The target is the ATP synthase epsilon chain from Elusimicrobiota, possibly a single domain of it, and the starting design is a 70-residue minibinder.

Target: MSKKLTLNLITPEKQLISNREADMVVLPALLGEMGILPGHIKTIVQLGMGSLRYKNDGKEEEFAVLGGFAEVLHNVVNVFAEGADLADEIDEEVEKQKIKAVKESLSRKDADIDFELAEIEIKQAIARMKVKKRHM

Starting design: MISPDDFEFLDEVDFELGDRRFRQRAYLVPRARFDELLDALAEDPRVTAILGLNADDDEEIIVVVIEEDR

Computed backbone of the complex, before any changes:
Amino acid sequence: MSKKLTLNLITPEKQLISNREADMVVLPALLGEMGILPGHIKTIVQLGMGSLRYKNDGKEEEFAVLGGFAEVLHNVVNVFAEGADLADEIDEEVEKQKIKAVKESLSRKDADIDFELAEIEIKQAIARMKVKKRHM
Amino acid sequence: MISPDDFEFLDEVDFELGDRRFRQRAYLVPRARFDELLDALAEDPRVTAILGLNADDDEEIIVVVIEEDR
Repeated sequence: MSKKLTLNLITPEKQLISNREADMVVLPALLGEMGILPGHIKTIVQLGMGSLRYKNDGKEEEFAVLGGFAEVLHNVVNVFAEGADLADEIDEEVEKQKIKAVKESLSRKDADIDFELAEIEIKQAIARMKVKKRHM
Repeated sequence: MISPDDFEFLDEVDFELGDRRFRQRAYLVPRARFDELLDALAEDPRVTAILGLNADDDEEIIVVVIEEDR
């Protein structure tokens, strides 16, 4: 029985984590947070927007994940995220300005704006800020 | 040392997948204590999953601990 998980974090642009050992991985599932430990059954997990974090030998690393899915198989956790940001690198003020700019564009009733994309951008910025607050 | 037994017990269910046997226990836990409890449960070799499900009160979380019997 392995006492370690192998974690991979993959986005459309790049692989952020490759074959990283972990004692535990916490995923932002749709219904709440899900802690994966060695011996976990095979599963596919739909991800919301929130905190992905893992611990290895007392050290923790945390990311904001912006949706996607994960698969768990034979102590391997593969996370296929639509976007991911290292929590330390998130700037709350930048995310607040993004929200403000999108809201200002929406209130002008600009015919060229994609309202569904704007909603996603606001949700993503909010999720990043929540992860940063947890991290601090 | 923090333990799920320090918190309000909600429910217990035993289940099987193939020849593997599991026990699921649910507890009501303050959200502020969730990370600490995760760390403690991660040290138990029988624990294979921990779920933190949102409760009606956003200061509380329903923690589900899944153990394998071997």

The binder's third strand pairs with the target, its Thr48, Ile50 and Gly52 making backbone hydrogen bonds to target Leu37, Gly35 and Glu33. Its first helix lies against target Met24 and Glu33 and forms salt bridges to Arg53, Lys55 and Arg134. Its first two strands reach the target loop carrying Gly39 and Ile41. Every structure and binding effect described here is computed, not measured.

## Mutant 1: Ala42Phe

Ala42, in the binder's first helix, rests against target Met24. With phenylalanine there, the predicted effect is strongly negative, and the substitution is dropped. No reliable pose emerges, which suggests that a large, rigid ring cannot fit where the methyl group sat.

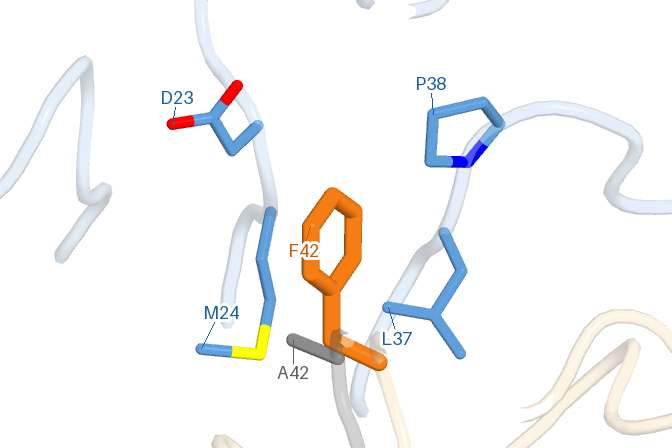
Ala42Phe near target Met24, Leu37 and Pro38, with the old side chain gray, the new one orange and target residues blue. Dashes in these pictures mark polar contacts in a single prediction; some don't hold up in repeat predictions, and the text doesn't count them.

## Mutant 2: Leu38Met

One helical turn earlier, binder Leu38 also leans on target Met24. Methionine is predicted to be beneficial, and this mutant becomes the current lead. Met38 reaches both Met24 and Val26 of the target, although binder Val47 loosens from target Leu37. The longer, unbranched chain probably fits this hydrophobic patch better.

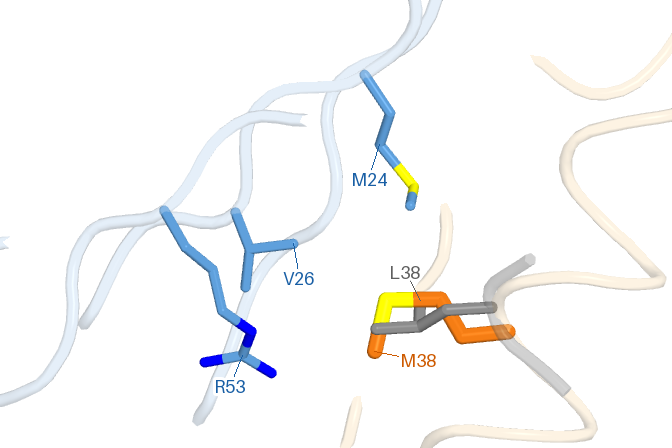
Leu38Met with target Met24, Val26 and Arg53.

## Mutant 3: Phe34Tyr

Phe34, on the same binder helix, lies against target Glu33. The tyrosine mutant is a better predicted binder and is carried forward. The ring keeps its packing and adds a hydrogen bond to Glu33, the likely source of the gain. A close approach between binder Asp35 and that like-charged glutamate also disappears.

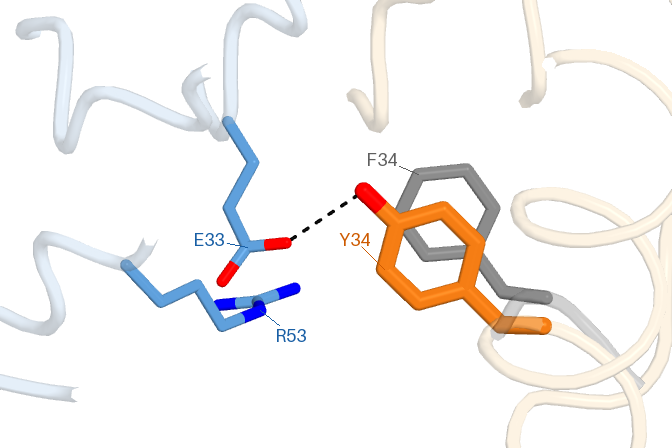
Phe34Tyr beside target Glu33 and Arg53.

## Mutant 4: Leu17Asp/Thr48Val/Asn54Pro/Arg70Gln

Binder Leu17 touches target Ile41, while Thr48 pairs with target Leu37 and contacts Gly39. In the binder's loops, Asn54 grazes target Leu31 and Arg70 has no lasting partner. The combination is superior by the score, so all four substitutions are kept.

Contacts hardly change: Asp17 and Val48 keep the old partners, Pro54 brushes target Leu31 and Gly32, and Gln70 stays free. Binder Asp35 even moves back toward target Glu33. Valine may suit the strand and proline may stiffen the loop, but no single substitution can be credited.

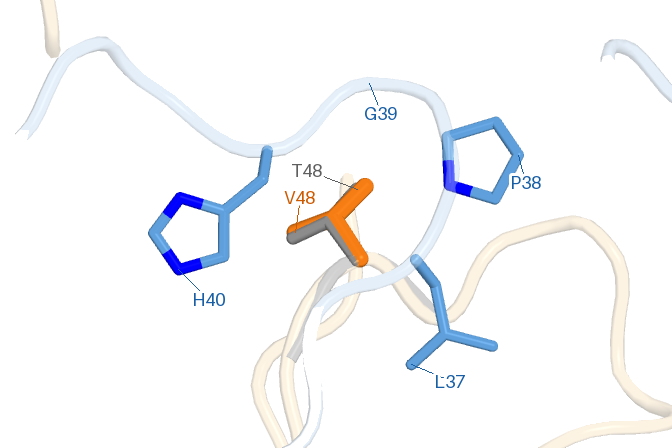
Thr48Val with target Leu37, Pro38, Gly39 and His40.

## Mutant 5: Leu51Met

Leu51, on the binder's pairing strand, only skims target Glu33 and Met34. Methionine is predicted to be neutral and is not kept. It settles against target Met34, but binder Tyr34 loses its packing on target Glu33, so the changes may cancel.

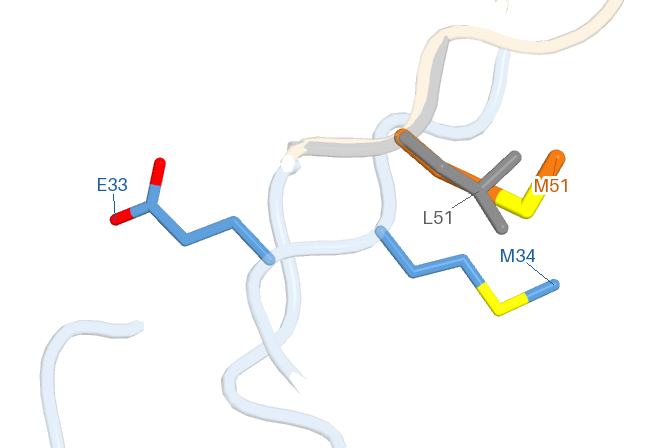
Leu51Met beside target Glu33 and Met34.

## Mutant 6: Met38Gly

In the current lead, binder Met38 sits against target Met24. The glycine mutant is expected to be a weaker binder and is set aside. Position 38 loses contact, and with it go Tyr34's packing on target Glu33 and Asp35's salt bridge to target Arg53. Glycine presumably leaves the hydrophobic patch uncovered and may loosen the helix too.

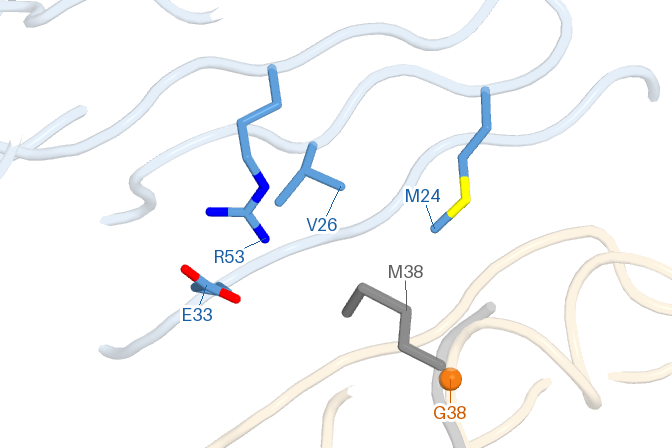
Met38Gly with target Met24, Val26, Glu33 and Arg53.

## Mutant 7: Met1Pro

The binder's N-terminal methionine makes no sustained contact with the target. Proline leaves the score essentially unchanged and is not adopted. It also stays clear of the interface, and binder Leu51 moving onto target Met34 brings no evident benefit.

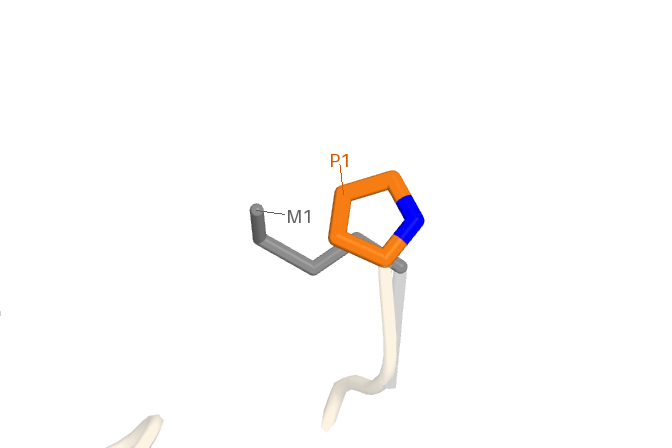
Met1Pro, with no target residue near enough to draw.

## Mutant 8: Asp39Asn

Asp39, in the binder's first helix, forms a salt bridge with target Lys55. The predicted effect of asparagine is negligible, so the current lead stands. Asn39 hydrogen-bonds to the same lysine, while binder Tyr34 loses its packing on target Glu33. A neutral polar partner apparently suffices for Lys55.

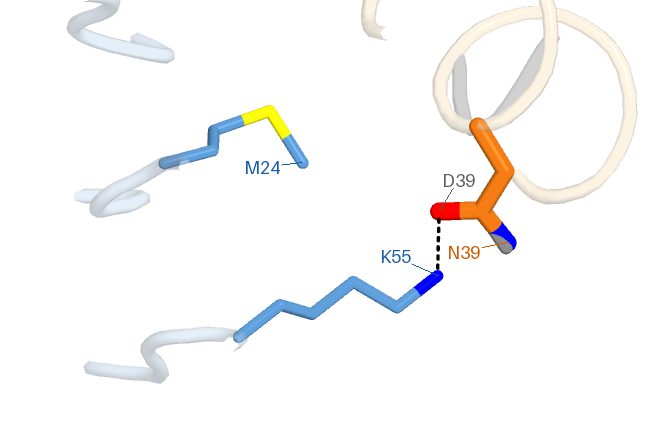
Asp39Asn near target Met24 and Lys55.

## Mutant 9: Tyr34Glu/Asp35Trp/Asp39Asn/Leu51Glu

Binder Tyr34 hydrogen-bonds to target Glu33, Asp35 pairs with target Arg53 and Arg134, Asp39 pairs with target Lys55, and Leu51 skims target Glu33 and Met34. This mutant is far inferior by the score and is discarded.

Glu34 now puts a negative charge beside target Glu33, and Trp35 trades the salt bridges for packing on target Val26 and Arg53. Glu51 contacts target Met34, but Asn39 makes only glancing contact and binder Met38 leaves target Met24. Repulsion and lost ion pairs are plausible causes, though their shares cannot be separated.

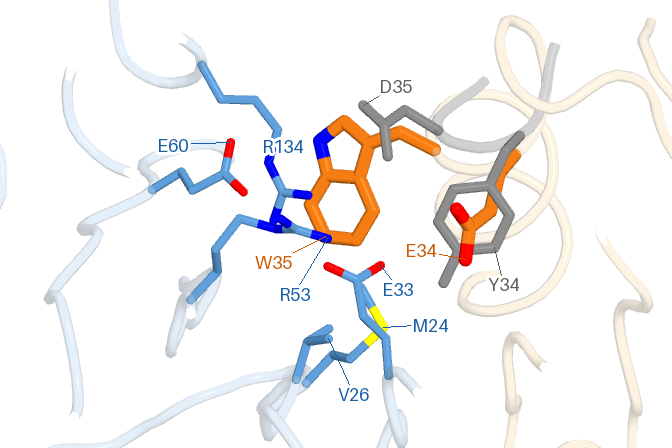
Asp35Trp and Tyr34Glu with target Val26, Glu33, Arg53 and Arg134.

## Mutant 10: Arg20Tyr/Val48Ile/Ala49Ser/Pro54Glu

Binder Arg20 hydrogen-bonds to the backbone of target Gly39, and Val48 pairs with target Leu37. Ala49 lightly touches target Gly35, Leu37 and His40, and Pro54 brushes target Leu31 and Gly32. Together the substitutions are predicted to be strongly deleterious, and none is kept.

Ile48 and Ser49 both engage target His40, the serine through a hydrogen bond, and Glu54 still grazes target Leu31. However, Tyr20 has no stable partner and binder Asp17 leaves target Ile41. Losing hold of this loop may outweigh the new contacts.

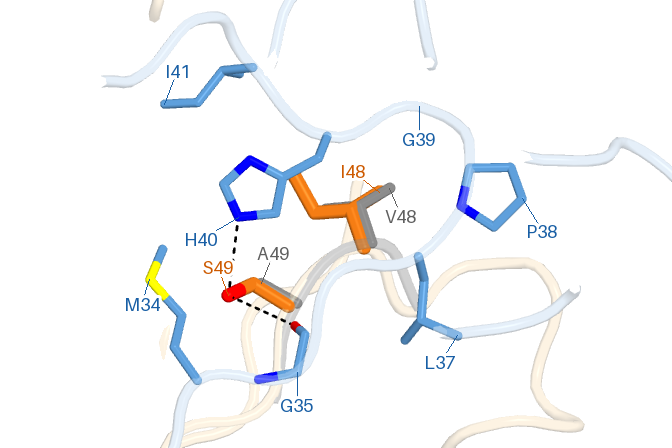
Val48Ile and Ala49Ser with target Gly35, Leu37, Gly39 and His40.

## Mutant 11: Asp39Asn/Ala42Glu/Val48Ala/Leu51Tyr

Binder Asp39 and Ala42 contact target Lys55 and Met24, respectively. Val48 meets target Leu37 and Gly39, and Leu51 lies loosely by target Met34. The set is predicted to be neutral, leaving the current lead in place.

Asn39 hydrogen-bonds to target Lys55, and Glu42 forms a salt bridge to it while still touching Met24. Tyr51 contacts target Met34 and hydrogen-bonds to His40. Against this, Ala48 keeps only its backbone pairing and binder Asp35 releases target Arg53, so gains and losses seem to balance.

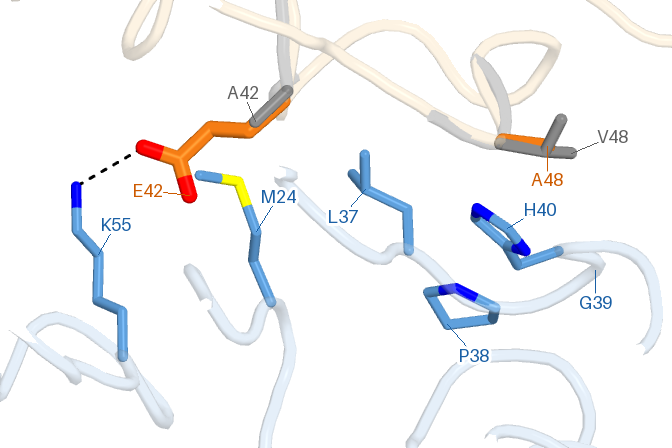
Val48Ala and Ala42Glu with target Met24, Leu37, Gly39 and Lys55.

## Mutant 12: Ala49Phe

Ala49, in the binder's pairing strand, makes slight contact with target Gly35, Leu37 and His40. The phenylalanine mutant is a much poorer predicted binder and is dropped. The ring presses on target Met34, Ile36 and His40, and binder Leu51 gains contacts too. These additions do not explain the loss, though the bulk may strain the strand pairing.

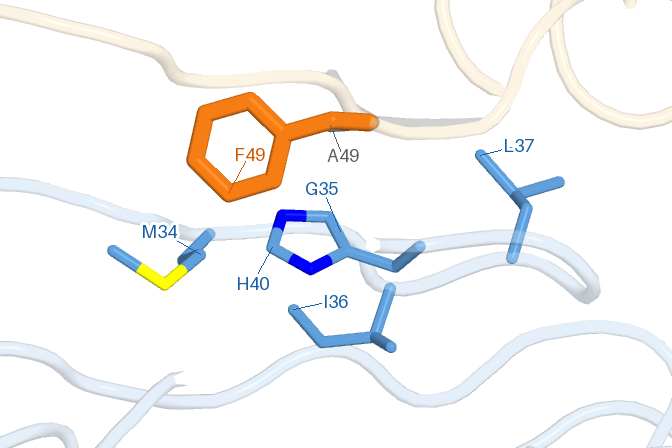
Ala49Phe among target Met34, Ile36 and His40.

## Mutant 13: Asp35Thr/Ala42Leu/Leu51Ile/Leu53Gln

Binder Asp35 bridges target Arg53 and Arg134, Ala42 touches target Met24, Leu51 skims target Met34, and Leu53 rests on target Leu31. The predicted effect is strongly negative, and the set is discarded.

Leu42 extends to target Leu37 and Ile51 contacts target Met34, but Thr35 has no partner and Gln53 scarcely reaches Leu31. The lost salt bridges, weaker packing on Leu31 and crowding at position 42 could each contribute.

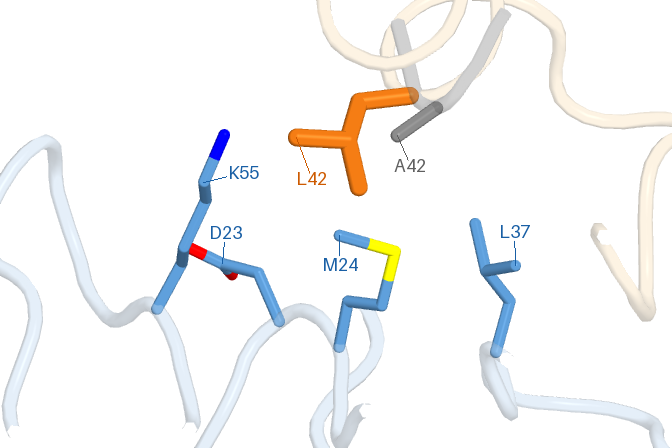
Ala42Leu with target Met24, Leu37 and Lys55.

## Mutant 14: Asp69Leu

Asp69, near the binder's C terminus, has no persistent target contact. The leucine mutant is expected to be a stronger binder and becomes the current lead. Leu69 makes no lasting contact either. Binder Asp35 is no longer close to target Glu33, but the contacts offer no direct explanation for the gain.

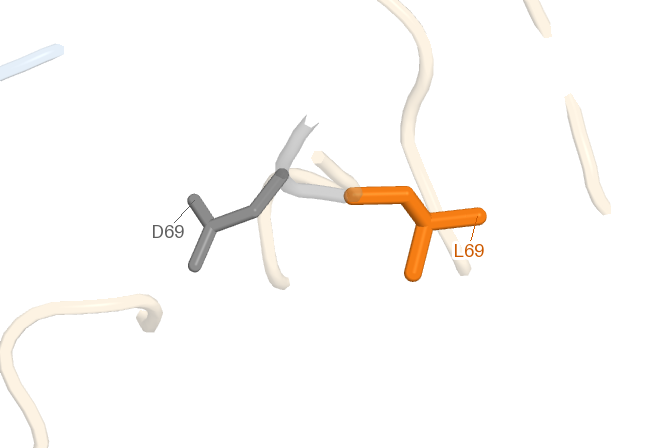
Asp69Leu, with the old binder laid onto the new pose and no target residue near enough to draw.

## Mutant 15: Phe22Leu/Asp39Glu/Ala42Glu/Val47Asn

Binder Phe22 lies on target Ile41, Asp39 pairs with target Lys55, Ala42 touches target Met24, and Val47 brushes target Leu37 and Pro38. The mutant is far inferior by the score and is not kept.

Glu39 and Glu42 both form salt bridges to Lys55, and Asn47 stays peripheral, but Leu22 hardly reaches Ile41. Since Glu42 was tolerated in mutant 11, the lost aromatic packing or mutual repulsion between the glutamates may matter more than that substitution alone.

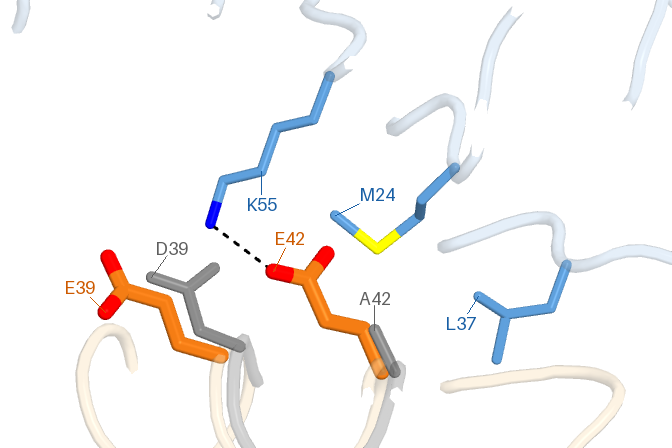
Ala42Glu and Asp39Glu with target Met24, Leu37 and Lys55.

## Mutant 16: Phe22Tyr

Here only Phe22, the partner of target Ile41 in the binder's second strand, changes. Tyrosine is predicted to be deleterious, so phenylalanine stays. The ring still meets Ile41, and the contacts show no clear cause. The hydroxyl, which gains no hydrogen bond to the target, may be costly to accommodate.

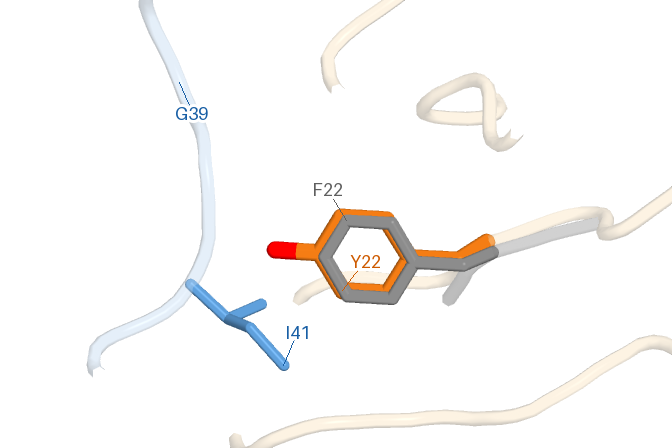
Phe22Tyr beside target Gly39 and Ile41.

## Mutant 17: Ile50Thr

Binder Ile50 pairs through its backbone with target Gly35 and lays its side chain on target Leu37. The threonine mutant is a poorer predicted binder and is dropped. Thr50 keeps the pairing and adds a hydrogen bond to the Gly35 backbone, but loses Leu37. Hydrophobic packing appears to be worth more here.

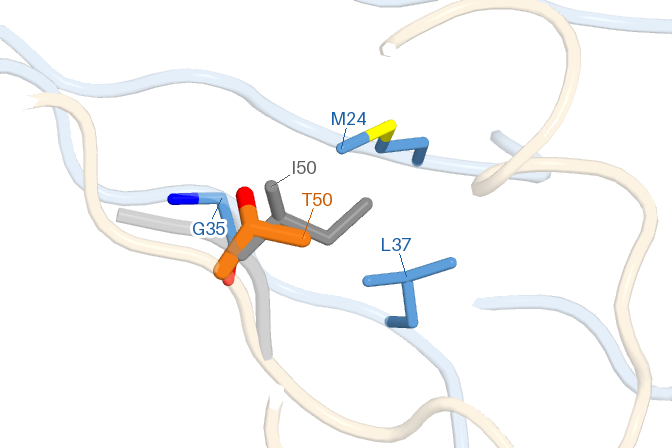
Ile50Thr with target Met24, Gly35 and Leu37.

## Mutant 18: Leu51Lys

In the current lead, binder Leu51 only grazes target Glu33. Lysine is predicted to be neutral and is not adopted. It lies along target Met34 without forming a salt bridge to Glu33. As with methionine, the result suggests a tolerant position that contributes little.

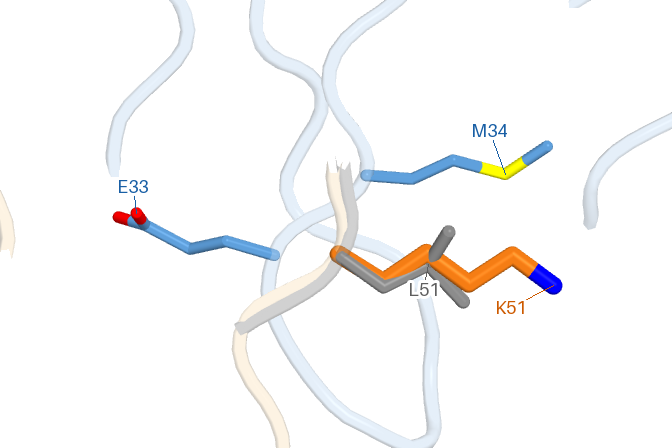
Leu51Lys beside target Glu33 and Met34.

## The overall best design

Mutant 14 is the best design, carrying Leu17Asp/Phe34Tyr/Leu38Met/Thr48Val/Asn54Pro/Asp69Leu/Arg70Gln. It is a far better predicted binder than the start, and its interface is modelled with confidence.

Final design: MISPDDFEFLDEVDFEDGDRRFRQRAYLVPRARYDELMDALAEDPRVVAILGLPADDDEEIIVVVIEELQ

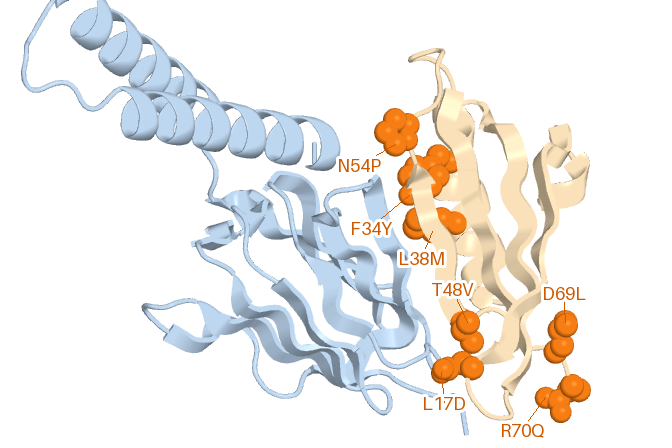
The final complex, with the target pale blue, the binder pale orange and side chains that differ from the start as orange spheres.

## What the target wants

The predictions favor a binder strand that pairs through positions 48, 50 and 52 with target Leu37, Gly35 and Glu33, with hydrophobic isoleucine at 50 covering Leu37. On the helix, they favor methionine at 38 for target Met24 and Val26, and tyrosine at 34 to hydrogen-bond to target Glu33. Position 39 can offer target Lys55 either aspartate or asparagine, and phenylalanine at 22 suits target Ile41.

Binder Asp35 against target Arg53 and Arg134, Arg20 against target Gly39, and Leu53 against target Leu31 look worth keeping, although they were replaced only in combinations. Positions 1 and 51 appear permissive, and leucine is favored at 69 for unclear reasons.

The predictions argue against phenylalanine at 42 or 49, glycine at 38, threonine at 50, tyrosine at 22 and, less certainly, an acidic residue at 34 facing target Glu33.